The target is an HTH gntR-type domain-containing protein, or possibly one domain of it: MSSAGQPGRSAMPIPMSSRQIADDLTARIRSSEYPPGSKLPSLRELADLYSVSVSTIQRALELTRDRGLTVGRAGAGVYVAEA

The starting binder is a nanobody: QVQLQESGGGLVQAGGSLRLSCAASGSIRRVLAWGWYRQAPGKQRELVAHSISESYTQYADSVKGRFTISRDNAKNTVYLQMNSLKPEDTAVYYCNAKVLGPSGTIGDYWGQGTQVTVSS

Predicted starting complex, target first:
């Protein structure tokens, strides 16, 4: 198992924009990949998943909130809105 | 735990095609993203294709138009269709997956690799 190596810099994926990430999360929520009322992965986990900064994820989640798809819960994270 | 198993590698003449498969098994709630990487002898591992969803894929410039990543979510399987193969594509190809486990933790997993050899 190759646990030590990382891809070369020229091979890294082109970063998604906050809008592209929000659109992808929207599709996942609407297909019930993340069901109503469920907790989304943390900001750090989402940043790793999409290979972007936490700031970019925060901006993407503002878009999903504006779309009515997600809500924040103080001290607990971001959740998919109830149906 | 999660295991990834690649298959479909082999020897092929230049201009030919191969289809690689990678199946994920184990404790999986959902596979969130797939990647294919390759490593030629003496070189660093490089990204070939990355799929976050059906709509968001990225390819290395060297393979655009020739390689296509696709997925079958019901089978937790990713594919790499490789057309118009060149000797420069000769490498060990590795599957990568970011997997949501039953506990809600995201893990990063790699397969053992499958050899692709393209003869001129």
């Amino acid at each position: 198992m190759s646990s030590a190596g990382q891809p070369g810099r020229s091979a890294m994926p082109i970063p998604m924009s906050s809008r592209q990430i929000a659109d992808d999360l929207t599709a996942r929520i609407r297909s019930s990949e993340y069901p109503p009322g469920s907790k989304l992965p943390s900001l750090r986990e989402l940043a790793d998943l999409y290979s972007v900064s936490v700031s970019t994820i925060q901006r993407a989640l503002e878009l999903t909130r504006d779309r009515g798809l997600t809500v924040g819960r103080a001290g607990a994270g971001v959740y998919v809105a109830e149906a | 735990q999660v295991q990834l198993q690649e298959s479909g590698g082999g020897l092929v003449q230049a201009g030919g095609s191969l289809r690689l498969s990678c199946a994920a098994s184990g404790s999986i709630r959902r596979v969130l993203a797939w990647g294919w990487y390759r490593q030629a002898p003496g070189k660093q591992r490089e990204l070939v294709a990355h799929s976050i969803s059906e709509s968001y894929t990225q390819y290395a410039d060297s393979v655009k138009g020739r390689f296509t990543i696709s997925r079958d979510n019901a089978k937790n399987t990713v594919y790499l269709q490789m057309n118009s193969l060149k000797p420069e594509d000769t490498a060990v190809y590795y599957c990568n997956a970011k997997v949501l486990g039953p506990s809600g933790t995201i893990g990063d997993y790699w397969g053992q690799g499958t050899q692709v050899t393209v003869s001129s």

All structures and binding changes here are computed predictions, not measurements.

Does binding survive the binder mutation T105D intact?

No, predicted binding weakens. T105 in CDR3 only grazes the target's E45, so an aspartate there may bring like charges together. The mutant cannot be placed reliably on the target, which leaves that explanation unchecked.

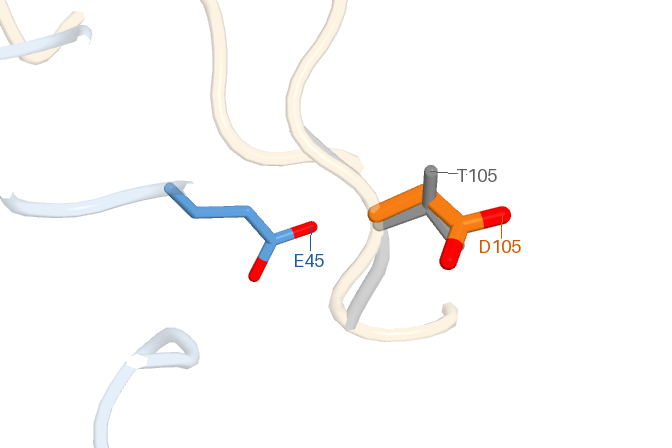
T105D beside the target's E45, with the old side chain gray, the new one orange and the target blue. These views use one predicted model apiece and draw its polar contacts as dashes; the description keeps to bonds found in a majority of the models.

Do A33L, S53L and Y56F make the binder stick better?

No, they make modelled binding worse. Originally, A33 brushes the target's L49, S53 hydrogen-bonds to its D24, and Y56 rests against its M16, Q20 and D24 while bonding to the Q20 backbone. Removing the serine and tyrosine hydroxyls may cost those bonds, but the mutant's placement is uncertain.

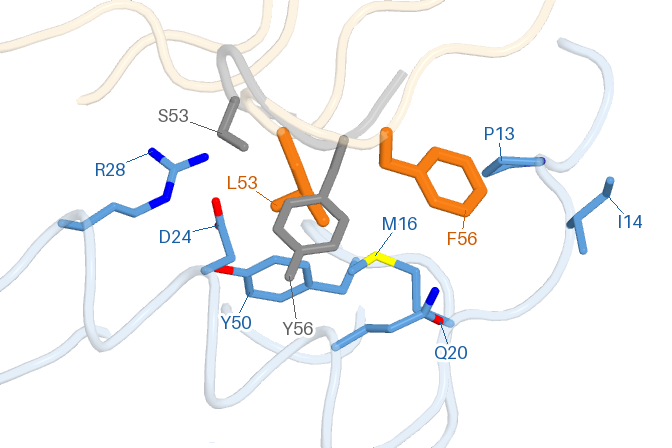
Y56F and S53L, with target residues including M16, Q20 and D24.

Does R30H render the binder less effective?

No, it is predicted to be about equally effective, and the starting design stays. Although the binder shifts, histidine leans against the target's E33 as arginine does, suggesting that this CDR1 contact does not need a full positive charge.

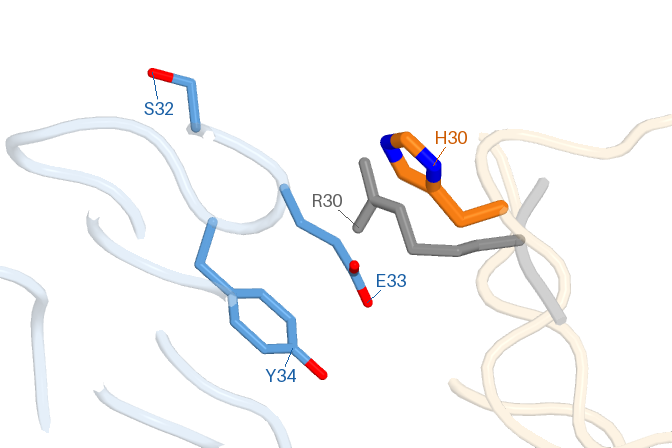
R30H with the target's S32, E33 and Y34.

Does binding hold up under R30K, S53W and Y56Q?

No, it is expected to weaken. The original residues meet the target's E33, D24, M16 and Q20. Tryptophan may be too bulky beside D24, and glutamine may cover M16 less well than a ring, but no dependable arrangement emerges to test either idea.

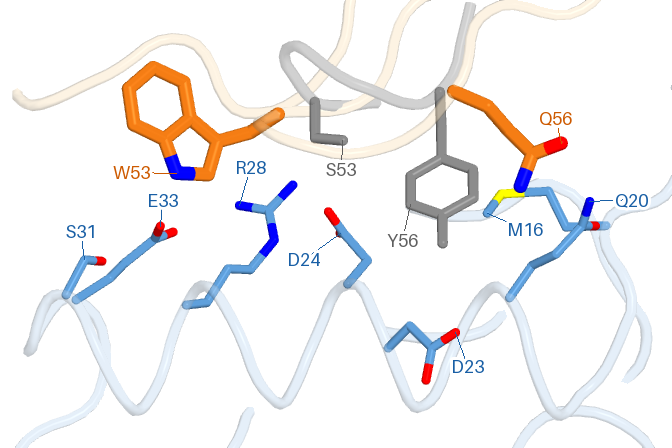
S53W and Y56Q, with target residues including M16, Q20, D24 and R28.

Do A33L, K98S and G104E tighten the binder's hold?

No, computed binding is worse. K98S removes a side chain that touches the target's L49 and forms a salt bridge with its D48. A33L adds bulk near L49, and G104E puts an acid near the target's E45. Without a trustworthy model of the complex, the cause stays open.

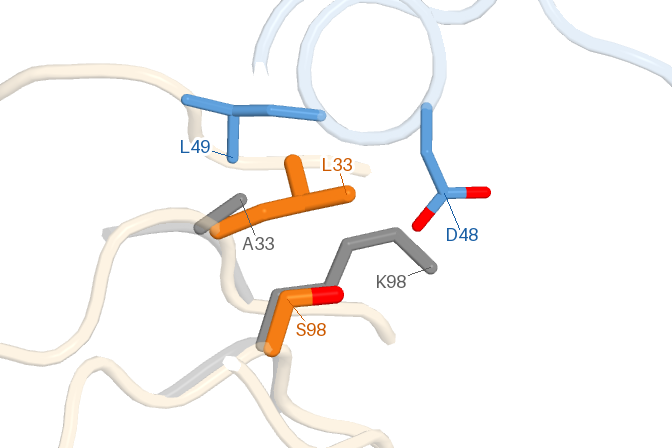
K98S and A33L laid onto the earlier design's pose, with the target's D48 and L49.

Do R30S, L32E and Q58S make the binder less effective?

No, it is predicted to be more effective, and this mutant becomes the best design so far. E32 keeps a backbone hydrogen bond to the target's R28 and contact with its L49. It adds a salt bridge to R28 and a hydrogen bond to the target's Y34, despite the like charge of E33 nearby. The binder shifts: S30 still meets E33, L100 gains contact with Y34, and position 58 lets go of the target's P13 and I14. No single mutation can be credited.

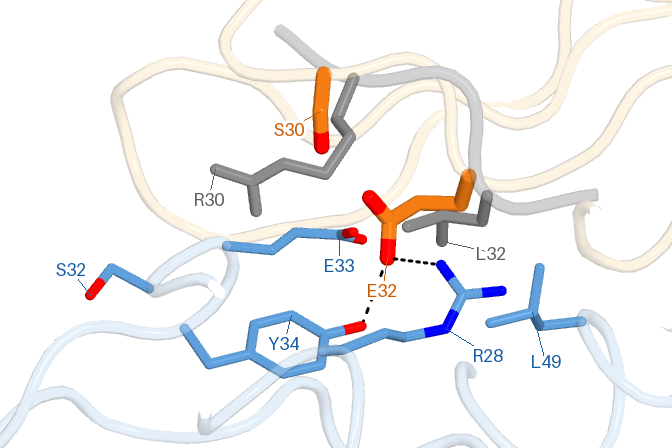
L32E and R30S, with target residues including R28, E33, Y34 and L49.

Does binding survive E32L and T105S?

Yes, and predicted binding improves greatly, so both are carried forward. The restored leucine gives up the salt bridge and the bond to the target's Y34, but keeps its backbone bond to R28 and its contact with L49. Relief from repulsion by the target's E33, which now hydrogen-bonds to the binder's S30, may outweigh those losses. S105 only grazes the target's E45, as threonine does, though its contribution cannot be separated.

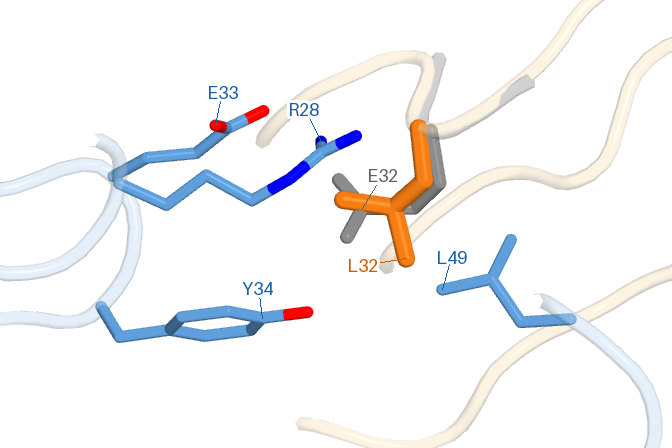
E32L with the target's R28, E33, Y34 and L49.

Does I28F make the binder stick better?

Yes, it improves modelled binding and joins the best design so far. Neither side chain at this CDR1 position touches the target consistently, so the contacts do not explain the gain.

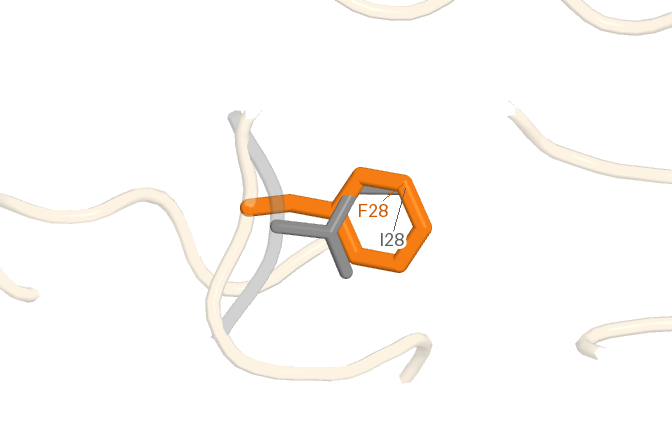
I28F, with no target residue close enough to draw.

Do L100I, S105H and I106H render the binder less effective?

Yes, far less effective in the prediction. In CDR3, I100 still meets the target's Y34, H105 hydrogen-bonds to its E45, and H106 adds bonds to Y34 and the E45 backbone. One possible cost is that polar histidine suits the greasy surface of the target's P41 and L49 less well than isoleucine, whatever bonds it gains.

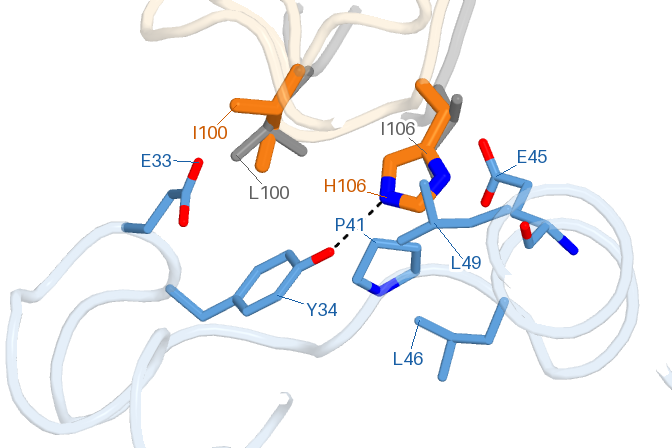
I106H and L100I, with target residues including Y34, P41, E45 and L49.

Does binding come through S53N and K98R intact?

Yes, computed binding is about the same, and neither mutation is kept. The binder shifts, and N53 turns a light touch on the target's D24 into a hydrogen bond. R98 reproduces lysine's salt bridge to the target's D48 and contact with L49. The new bond may do little more than replace one to water.

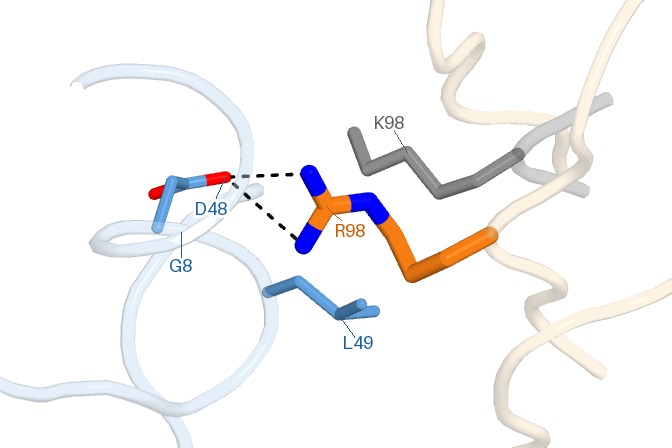
K98R with the target's G8, D48 and L49.

Does K98N help the binder stick?

No, predicted binding stays roughly where it was, and lysine remains. With the binder repositioned, asparagine retains contact with the target's L49 but has no salt bridge to its D48, suggesting that the bridge contributes little.

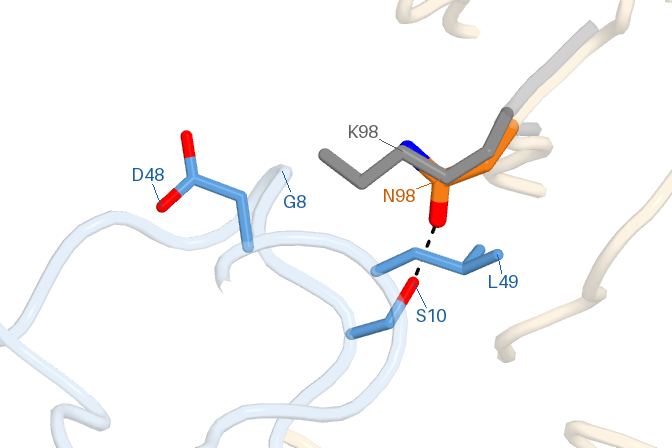
K98N with the target's G8, S10, D48 and L49.

Do R29Y, I52L and T57I leave the binder less effective?

No, it is modelled as more effective, and all three enter the best design so far. Y29 settles against the target's P35, which arginine only skims; aromatic rings often pair well with proline. L52 in CDR2 keeps a backbone bond to the target's R28 and contact with its Y50, while trading M16 for L49. I57 makes no lasting contact. As the binder shifts, L32 reaches the target's Y34 and L100 its P41, while K98 loses its salt bridge. Better nonpolar packing plausibly explains the combined gain.

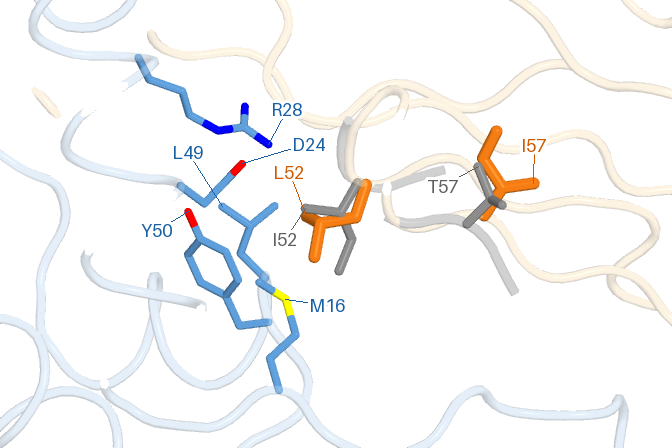
I52L and T57I, with target residues including M16, R28, L49 and Y50.

Does binding withstand L32F, S53I and G104P?

No, it is predicted to weaken sharply. F32 lies against the target's R28, L49 and Y50, but loses the backbone bond to R28 and the contacts with E33 and Y34. I53 sets a nonpolar group against the target's charged D24, and P104 loses glycine's faint contacts. The binder shifts, and its S30 no longer bonds to the E33 backbone. The larger ring may crowd the site, though the other mutations could share the blame.

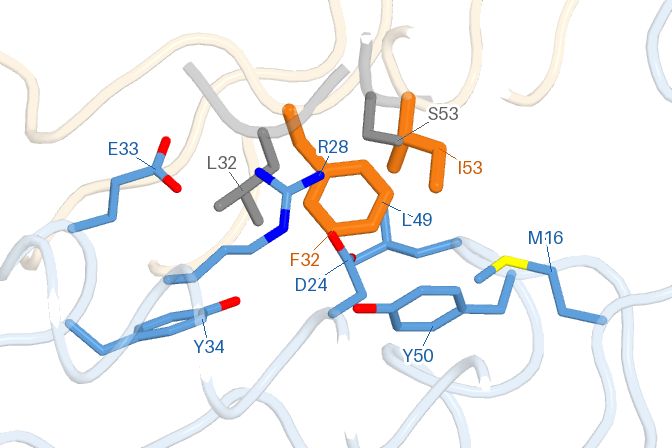
L32F and S53I, with target residues including D24, R28, L49 and Y50.

Do Y56R and I106A make the binder stick better?

No, they make computed binding much worse. R56 still touches the target's M16. A106 keeps the backbone bond to the target's E45 and contact with P41, but no longer reaches L49. Lost hydrophobic coverage is a likely cause, although replacing the ring at 56 with a charge may also matter.

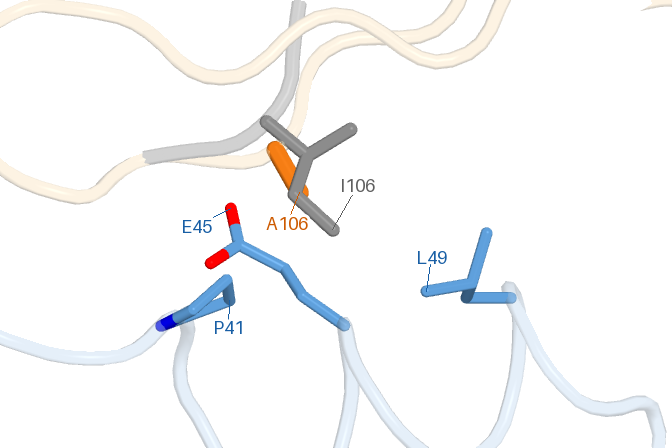
I106A with the target's P41, E45 and L49.

Do Y29H, L32F and K98H render the binder less effective?

Yes, it is expected to be far less effective. H29 only brushes the target's P35, while H98 gains a hydrogen bond to its R9. Here F32 keeps the backbone bond to the target's R28, yet the binder's S30 again loses its bond to E33, and L52 again parts from L49. That recurrence suggests phenylalanine displaces its neighbours, without isolating its effect.

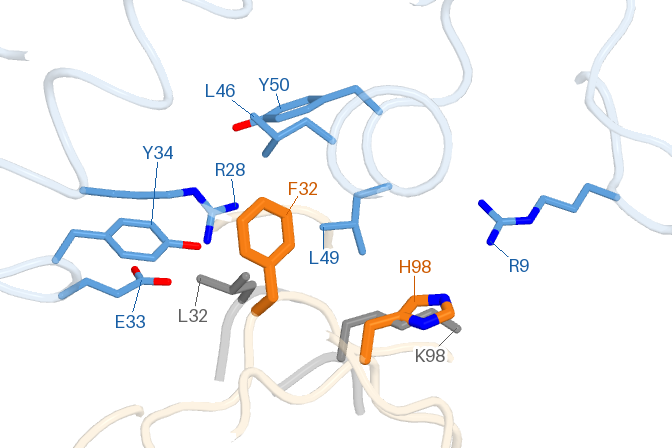
L32F and K98H, with target residues including R9, R28, Y34 and L49.

Does binding survive Y29L, Y59N and I106P intact?

No, predicted binding falls steeply. Y29L removes the ring beside the target's P35, and Y59N alters a glancing contact with its A11. Proline lacks a backbone NH and restricts the loop, so it could disrupt the backbone bond from position 106 to the target's E45. The mutant's placement is too uncertain to confirm this.

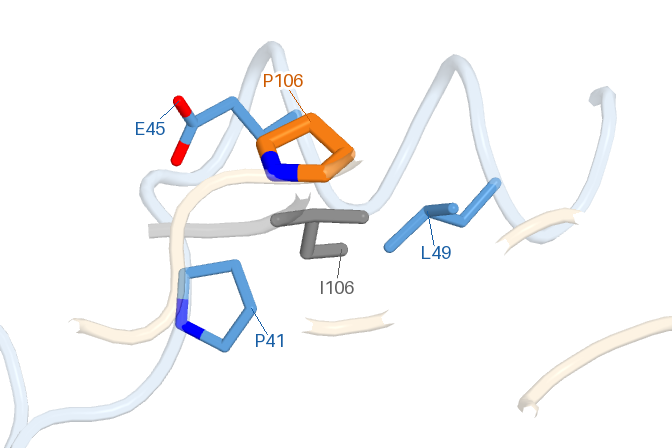
I106P with the target's P41, E45 and L49.

Which design comes out best overall?

It carries I28F, R29Y, R30S, I52L, T57I, Q58S and T105S, has a confidently modelled interface, and is predicted to bind far better than the start: QVQLQESGGGLVQAGGSLRLSCAASGSFYSVLAWGWYRQAPGKQRELVAHSLSESYISYADSVKGRFTISRDNAKNTVYLQMNSLKPEDTAVYYCNAKVLGPSGSIGDYWGQGTQVTVSS

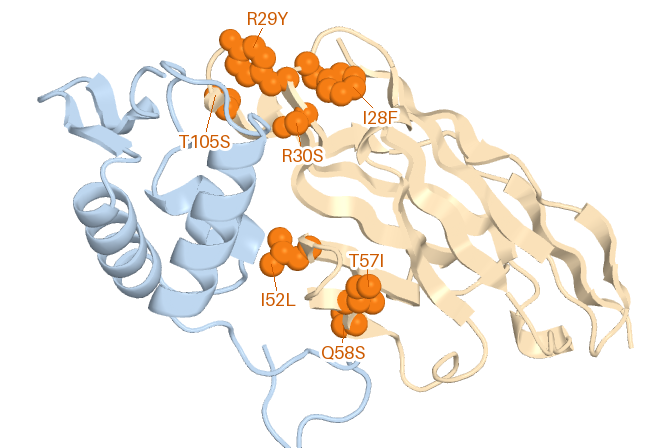
The final complex, with the target pale blue, the binder pale orange and side chains that differ from the start as orange spheres.

What does this target want from a binder?

The predictions favor medium-sized aliphatic side chains, at the binder's L32, L52, L100 and I106, covering the target's Y34, P41, L49 and Y50. Backbone hydrogen bonds link positions 32 and 52 to the target's R28, and 106 to its E45. Around that core, the favored design sets Y29 against the target's P35, a small polar S30 beside its E33, and Y56 against its M16. Phenylalanine at binder position 28 helps without steady contact.

Salt bridges from positions 32 and 98 appear dispensable, and extra hydrogen bonds do not reliably improve predicted binding. The predictions argue against aspartate at 105 and, on the less direct evidence of combined mutations, against an acid or aromatic ring in place of leucine at 32, bulky nonpolar residues at 53, and histidine, alanine or proline at 106.